The target was a protein tyrosine phosphatase family protein from Verrucomicrobiae.

Target sequence: MSNLEHIRNFLRINDQLATSGMPKPEDFVAMQRSGFEVVINLALPTSDDAVSNEGELVSAQGMTYVHIPVKFEAPQTSDFERFSRMLRACDGQKVFVHCAANFRVSAFVFLHRVRHGADRSVAEQDLTRVWEPDDRWREFLNNSLLGWGLPPLQNNSP

Starting minibinder: MKTNEELLKEYKKLLKTNIIMRKKKLKKKKKGKADSDDLMLIPPFKQQTRRARRMIRELKRRIAEEKRRNN

In silico complex, binder last:
């Protein structure tokens, strides 16, 4: 892996998927050099340190760019479904997913992996390496899990 | 599987990142430029700072314990 581990809250999920907070413009060259083919951005266009013309920079490297803005204050099931369908459409490609701090991304990646049969404890470990979701995001995650007939996230003592 | 030393390094990076991100949001709020999404991110950055500090303390304790066993 070339020099991607410096990116804000970077986490490699597996050989095909890495996540992070907001990259810098020069990081998109490093993504291409590492074999990434798709960049999915979940941050709002107004996010701090948002890269002006990110889609242009990503496309200039020959990668596909997808922007699915997700409000941190109000995650929606429709946002998750749009993300999950896109990630499935990229099966067999190497995908980089980012937002501002990896909070939204880590939560959506957790739901995607669990719904598609990933080991629950491994998916939970990856999520909590980024953050313990706050009450709003924990409720969103648990409502999604409950809707699929799956147990909620376990509460850990603070 | 990561060692306690590797995890400590990761949590120190997380601590620094969350402190910086929270400061940026507070500065934006002070200027009157923070939207609702910005404001909702401030408490989580503080929470993750507190969590990272707890994990750093715990990992330092585990590393010290490991060194005593290896002596």
């Amino acid at each position: 892996m070339s020099n991607l581990e410096h990116i804000r809250n970077f986490l490699r999920i597996n050989d095909q998927l890495a996540t992070s907070g907001m990259p810098k413009p020069e990081d998109f060259v490093a993504m291409q050099r590492s074999g990434f083919e798709v960049v999915i951005n979940l941050a709002l266009p107004t996010s701090d340190d948002a890269v002006s013309n990110e889609g242009e920079l990503v496309s200039a490297q020959g990668m596909t760019y997808v922007h699915i803005p997700v409000k941190f204050e109000a995650p929606q099931t429709s946002d998750f479904e749009r993300f999950s369908r896109m990630l499935r459409a990229c099966d067999g490609q190497k995908v980089f997913v980012h937002c501002a701090a990896n909070f939204r991304v880590s939560a959506f990646v957790f739901l995607h992996r669990v719904r598609h049969g990933a080991d629950r404890s491994v998916a939970e470990q990856d999520l909590t390496r980024v953050w313990e979701p706050d009450d709003r995001w924990r409720e969103f995650l648990n409502n999604s899990l409950l809707g699929w007939g799956l147990p909620p996230l376990q509460n850990n003592s603070p | 599987m990561k060692t306690n030393e590797e995890l400590l390094k990761e949590y120190k990076k997380l601590l620094k990142t969350n402190i910086i991100m929270r400061k940026k949001k507070l500065k934006k709020k002070k200027k009157g430029k923070a939207d609702s999404d910005d404001l909702m991110l401030i408490p989580p950055f503080k929470q993750q700072t507190r969590r990272a500090r707890r994990m750093i303390r715990e990992l330092k304790r585990r590393i010290a314990e490991e060194k005593r066993r290896n002596n």

Every structure and every effect on binding here was computed, not measured.

## Lys28Arg, Asp35Leu, Phe45Gln

In the starting binder, the first reference, Lys28 formed a salt bridge with target Asp48, Asp35 grazed target Thr46, and Phe45 rested against target Ala101 and Phe103. The mutant was predicted to be a far looser binder. It had no reliable pose, though putting polar glutamine on a hydrophobic patch was a plausible cause.

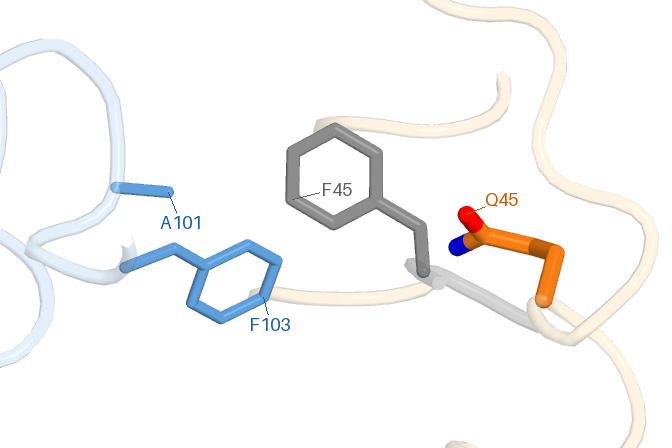
Phe45Gln overlaid on the reference pose by target Ala101 and Phe103, with the old side chain gray, the new one orange and target residues blue. In every panel, a dashed line is a polar contact in that particular model; some don't hold up in repeat predictions, and the text doesn't count them.

## Lys2Tyr, Met21Asp, Arg54Phe

Binder Lys2 sat near the like-charged target Arg129, Met21 lay against target Arg8, and Arg54 brushed target Pro158. These substitutions likely disfavored complex formation strongly. Tyr2 leaned on Arg129 and Asp21 paired with Arg8, but Phe54 found no steady partner. Binder Glu10 also lost its salt bridge to Arg129, which may have outweighed the gains.

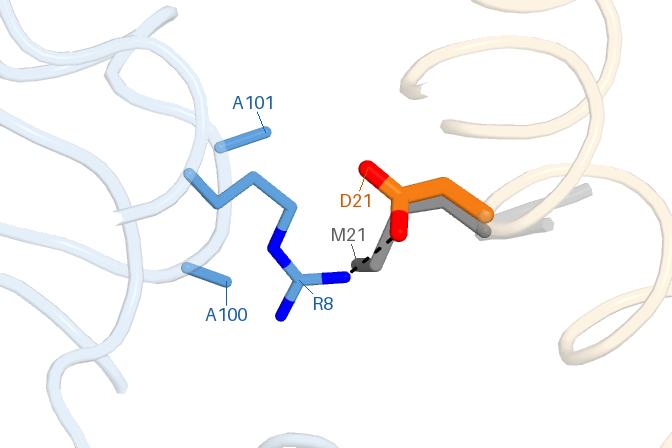
Met21Asp with target Arg8, Ala100 and Ala101.

## Asp37Phe, Phe45Asp, Gln48Asn

Binder Asp37 paired with target Arg104, hydrogen-bonded to the backbone of Phe72 and Glu73, and touched Leu44, Lys71 and Phe72. Phe45 covered target Ala101 and Phe103, while Gln48 met Phe103, Trp131 and the Glu132 backbone. Much weaker binding was predicted. No dependable pose emerged, perhaps because a ring had entered a polar site and a charge a greasy one.

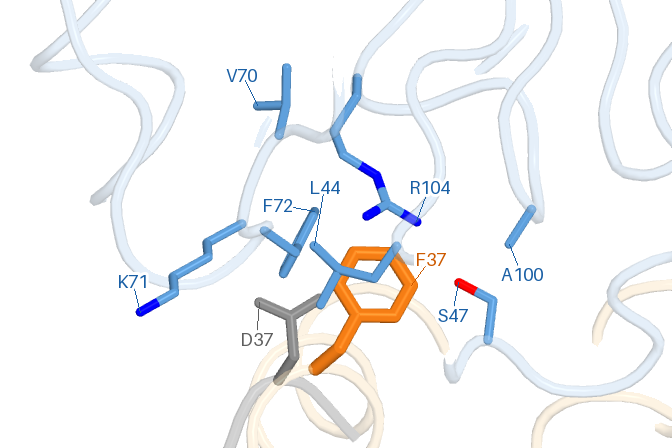
Asp37Phe overlaid on the reference pose, near target Leu44, Phe72 and Arg104.

## Lys2Pro, Leu14Lys, Thr17Asp

Binder Lys2 neighbored target Arg129, Leu14 skimmed target Asn9, Arg129 and Val130, and Thr17 touched target Arg8. The substitutions brought a large predicted improvement, and this mutant became the reference. Lys14 hydrogen-bonded to Asn9 and the Arg129 backbone, Asp17 stayed against Arg8, and Pro2 removed a positive charge near Arg129. New hydrogen bonds and reduced repulsion may both have helped.

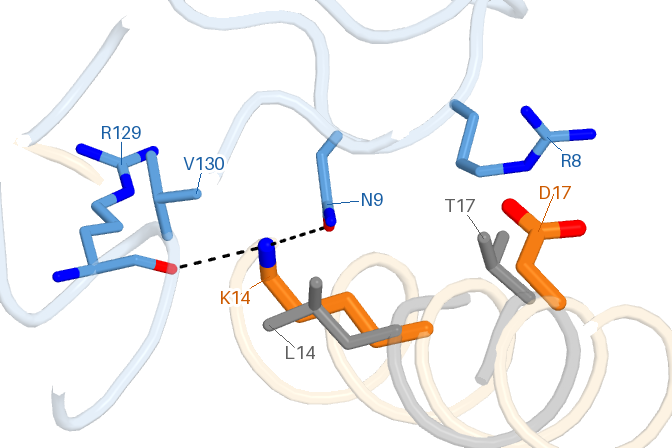
Leu14Lys and Thr17Asp with target Arg8, Asn9, Arg129 and Val130.

## Lys13Trp, Lys25His, Gln47Asn

Binder Lys13 lay against target His6 and bonded to its backbone, Lys25 paired with target Asp48, and Gln47 grazed target Asp134. The mutant showed far poorer predicted binding. Its placement was uncertain, but giving up two lysines with polar partners may have been costly.

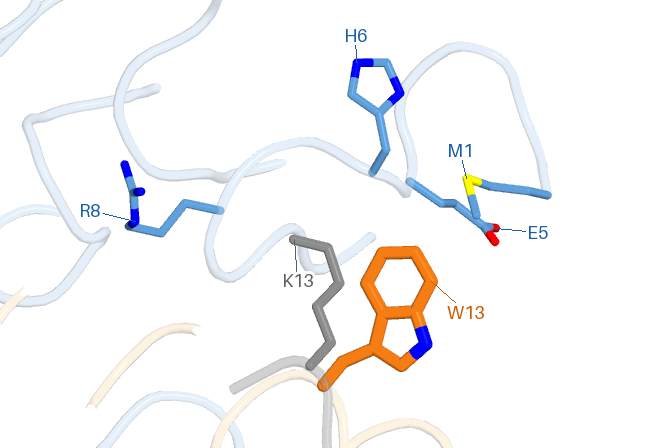
Lys13Trp with target Met1, Glu5, His6 and Arg8.

## Glu10Asp, Asp37Trp, Leu41Ala

Binder Glu10 and Asp37 held salt bridges to target Arg129 and Arg104, respectively, and Leu41 sat against target Phe72 and Phe103. Predicted affinity fell sharply. Trp37 touched Phe72, Ala100 and Arg104 without aspartate's polar bonds, while Asp10 and Ala41 hardly reached the target. Bulk apparently could not make up for the lost pairing and packing.

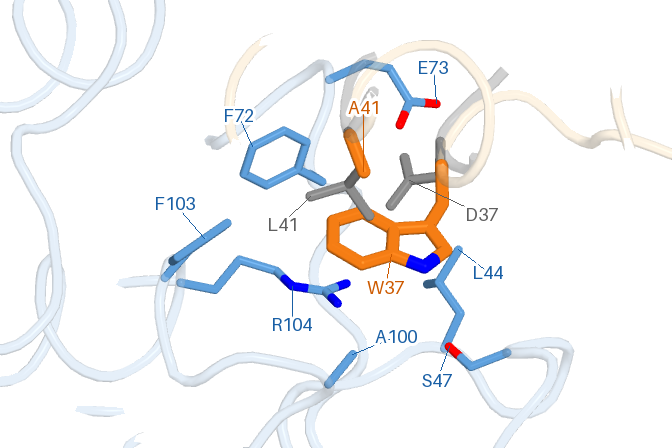
Asp37Trp and Leu41Ala with target Phe72, Ala100, Phe103 and Arg104.

## Lys28His, Leu41Lys, Phe45Leu

Binder Lys28 paired with target Asp48, while Leu41 and Phe45 covered target Phe72, Ala101 and Phe103. The result was a looser binder in the prediction. His28 merely touched Asp48, Leu45 reached only Phe103, and Lys41 brought positive charge near target Arg104. Any of these could have hurt.

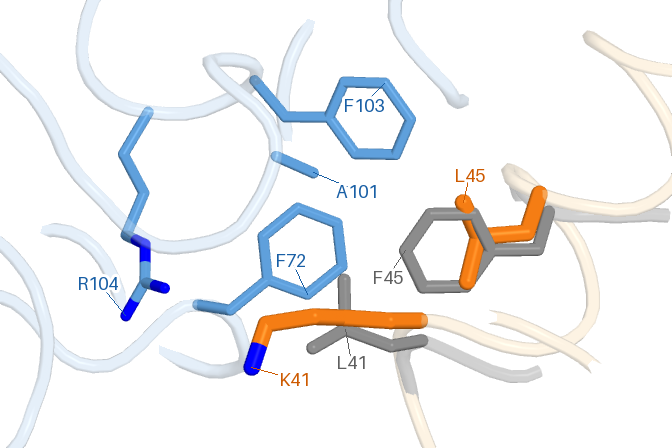
Leu41Lys and Phe45Leu with target Phe72, Ala101, Phe103 and Arg104.

## Glu10Asp, Lys13Glu, Phe45Tyr

Binder Glu10 paired with target Arg129, Lys13 held target His6, and Phe45 lay on target Ala101 and Phe103. These substitutions likely disfavored complex formation. Asp10 and Tyr45 kept their predecessors' contacts, whereas Glu13 had no steady partner. That pointed to the loss of Lys13, though tyrosine's hydroxyl might also have carried a cost.

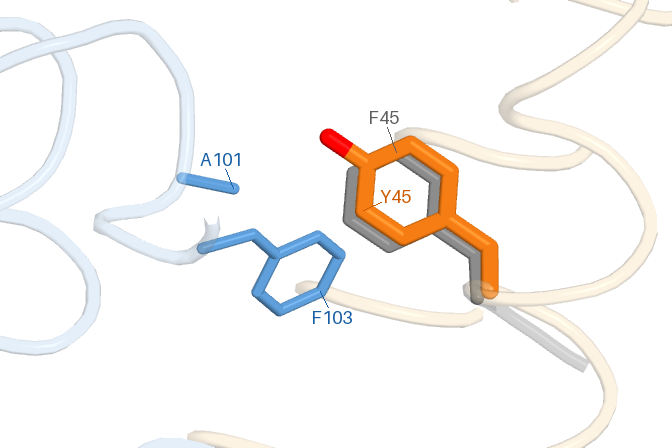
Phe45Tyr with target Ala101 and Phe103.

## Pro44Leu, Gln48Ile

Binder Pro44 touched target Phe72 and Asp134, and Gln48 met target Phe103, Trp131 and the Glu132 backbone. The mutant was expected to bind much more weakly than the reference. Leu44 added contacts with Phe103 and Trp131, but Ile48 lost the backbone hydrogen bond, and binder Asp37 lost its bridge to target Arg104. The larger leucine may have nudged the helix out of place.

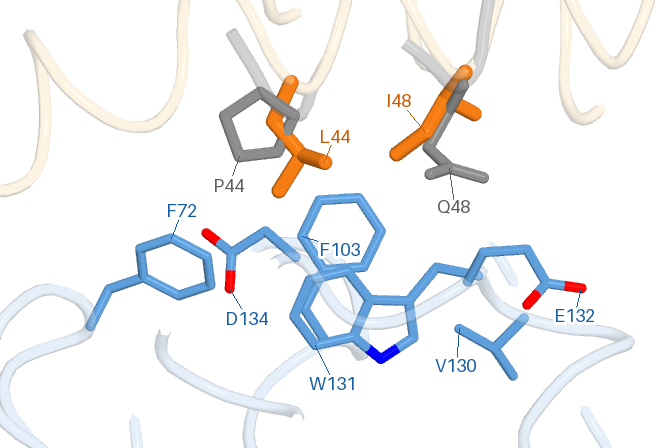
Pro44Leu and Gln48Ile with target Phe72, Phe103, Trp131, Glu132 and Asp134.

## Tyr11Phe, Met40Phe

Binder Tyr11 brushed target Thr128 and Arg129, and Met40 rested on target Phe72 and Glu73. The pair brought no real shift in predicted binding, so the reference stayed. Phe11 remained peripheral and Phe40 traded Phe72 for target Arg136, suggesting that both positions had some latitude.

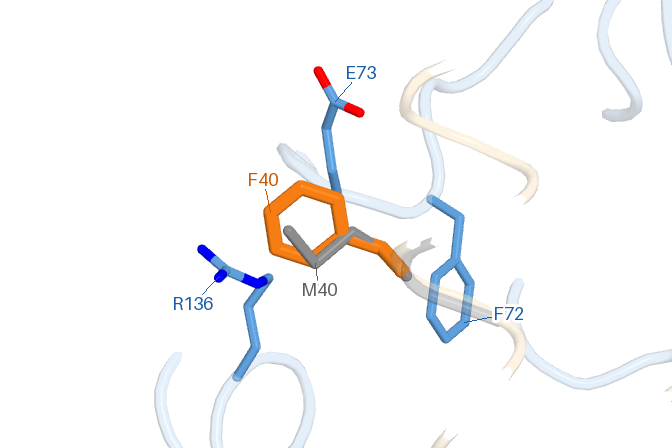
Met40Phe with target Phe72, Glu73 and Arg136.

## Lys14Arg, Ser36Asn, Asp37Leu

Binder Lys14 bonded to target Asn9 and Arg129, Ser36 bonded to target Glu73, and Asp37 held target Arg104 and the nearby backbone. The mutant showed poorer predicted binding. Arg14 bonded to the target backbone at Asn9, Phe10 and Arg129, but Asn36 lost contact and Leu37 kept only Phe72. The polar losses on the binder's second helix probably dominated.

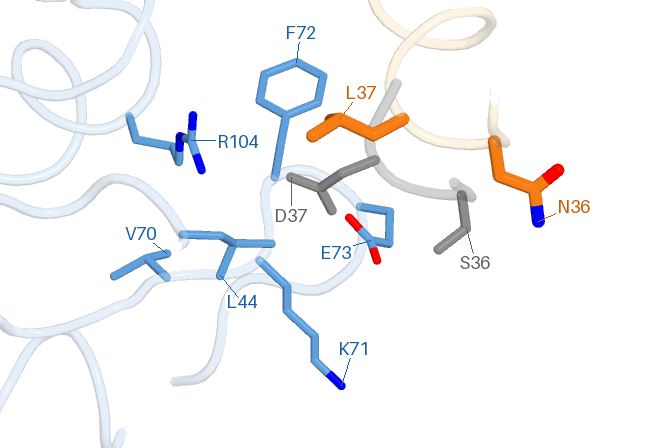
Asp37Leu and Ser36Asn with target Phe72, Glu73 and Arg104.

## Glu10Asp, Met40Phe

Binder Glu10 paired with target Arg129, and Met40 lay against target Phe72 and Glu73. Predicted affinity was about the same, and neither substitution was kept. Asp10 preserved the salt bridge, so a shorter acid could apparently serve. Phe40 added target Arg136, perhaps offset by binder Asp37 losing its bond to the Glu73 backbone.

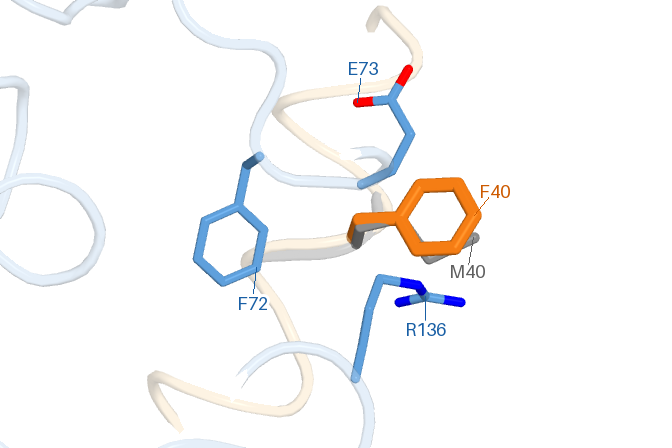
Met40Phe beside target Phe72, Glu73 and Arg136.

## Glu10Ala, Tyr11Met, Gln48Leu

Binder Glu10 paired with target Arg129, Tyr11 skimmed Thr128 and Arg129, and Gln48 met target Phe103, Trp131 and Glu132. This mutant came out as a looser predicted binder. Ala10 and Met11 had no steady contacts, and binder Lys14 lost its hydrogen bonds. Leu48 kept the aromatic packing but could not bond to the Glu132 backbone, so lost polar contacts were the likely cause.

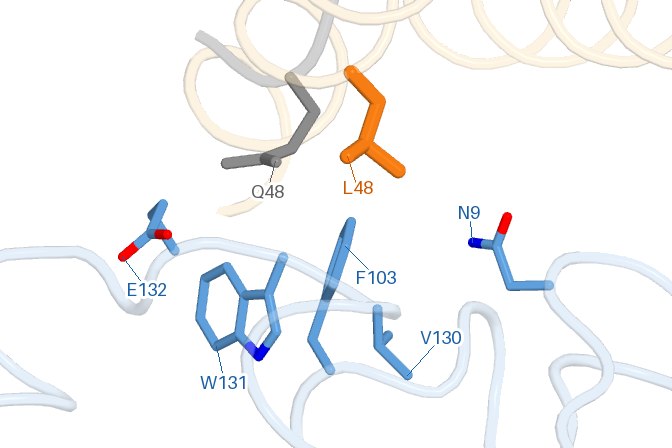
Gln48Leu with target Phe103, Trp131 and Glu132.

## Glu10Lys, Phe45Val

Binder Glu10 held target Arg129, and Phe45 spanned target Ala101 and Phe103. The pair likely disfavored complex formation by a wide margin. Lys10 lost contact, as might be expected of a positive charge facing arginine. Val45 reached only Phe103 and was probably too small for the patch.

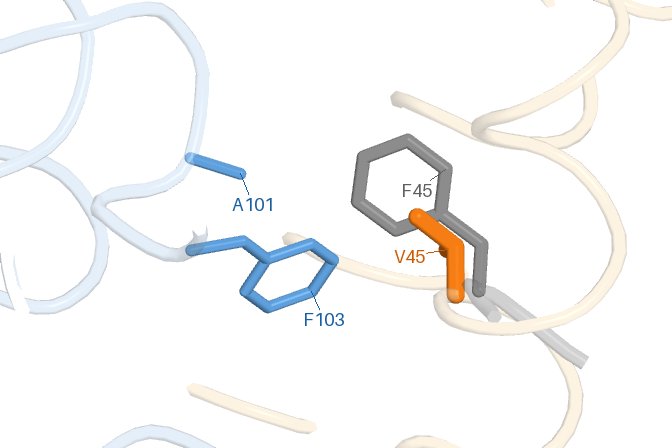
Phe45Val with target Ala101 and Phe103.

## Leu41Ile, Arg51Tyr

Binder Leu41 lay on target Phe72 and Phe103, while Arg51 paired with target Glu132 and bonded to the Thr128 backbone. Weaker binding than the reference was predicted. Ile41 kept both aromatic partners and Tyr51 held nothing steadily, making the loss of arginine the likelier explanation.

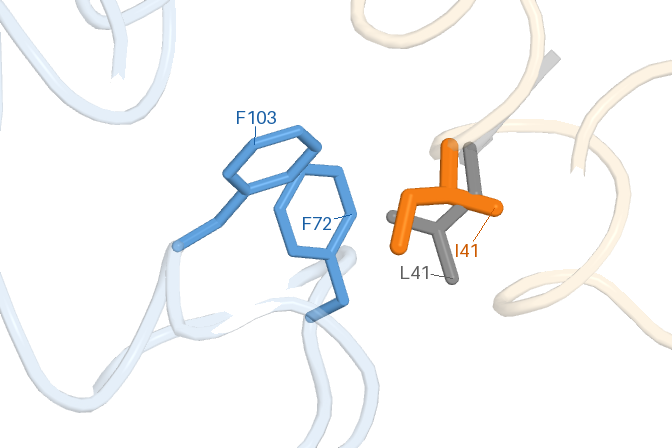
Leu41Ile with target Phe72 and Phe103.

## Asn18Phe, Pro44Ala

Binder Asn18 had no steady target contact, and Pro44 touched target Phe72 and Asp134. The substitutions gave an improvement in predicted binding, and both were kept. Phe18 settled against target Asn9 and Phe103, while Ala44 retained Phe72, although binder Arg51 lost its salt bridge to target Glu132. The new ring may have extended the hydrophobic interface, and alanine generally suits a helix better than proline, but their effects were not separated.

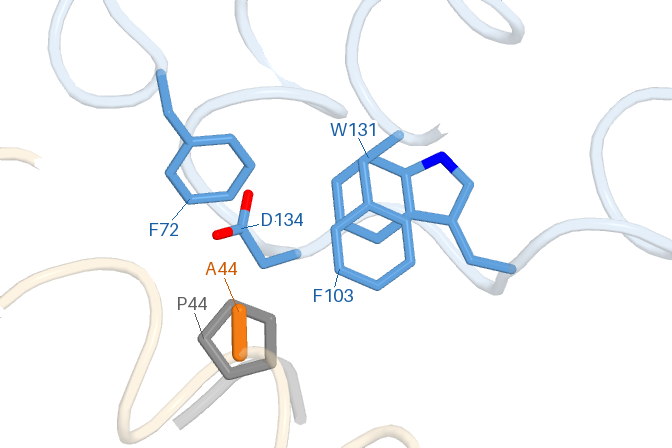
Pro44Ala with target Phe72, Phe103, Trp131 and Asp134.

## What the predictions favored

The best design carried Lys2Pro, Leu14Lys, Thr17Asp, Asn18Phe and Pro44Ala. It had a confidently modelled interface and was predicted to bind far better than the start.

Final sequence: MPTNEELLKEYKKKLKDFIIMRKKKLKKKKKGKADSDDLMLIPAFKQQTRRARRMIRELKRRIAEEKRRNN

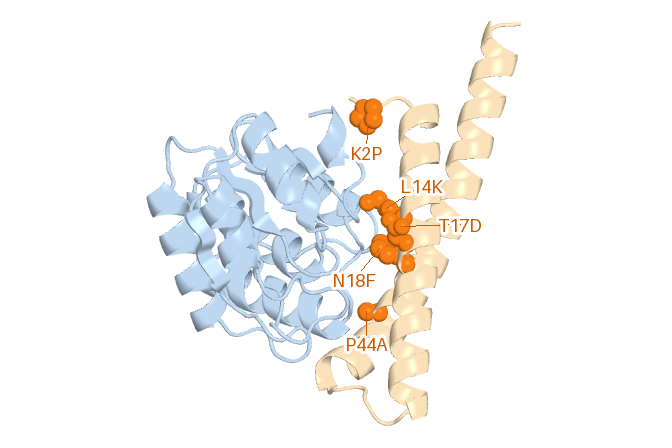
The final complex, with the target pale blue, the binder pale orange and side chains that differ from the start as orange spheres.

The predictions favored hydrophobic cover for target Phe72, Ala101 and Phe103: phenylalanine at binder positions 18 and 45, a leucine-sized side chain at 41 and a small one at 44. Binder position 40 accepted methionine or phenylalanine.

Around that core, they favored matched polar partners. Binder Asp37 served target Arg104 and the neighboring backbone, an acid at binder position 10 met Arg129, and binder lysines 24, 25 and 28 faced target Asp48 and Asp49. Binder Lys13, Lys14, Ser36, Gln48 and Arg51 supplied hydrogen bonds, mostly to the target's backbone.

Because substitutions always came in groups, each preference remained an inference. The patterns to avoid were hydrophobic replacements for binder Asp37 or Gln48, small or charged residues at 41 and 45, and added positive charge near the target's arginines without a hydrogen-bonding partner.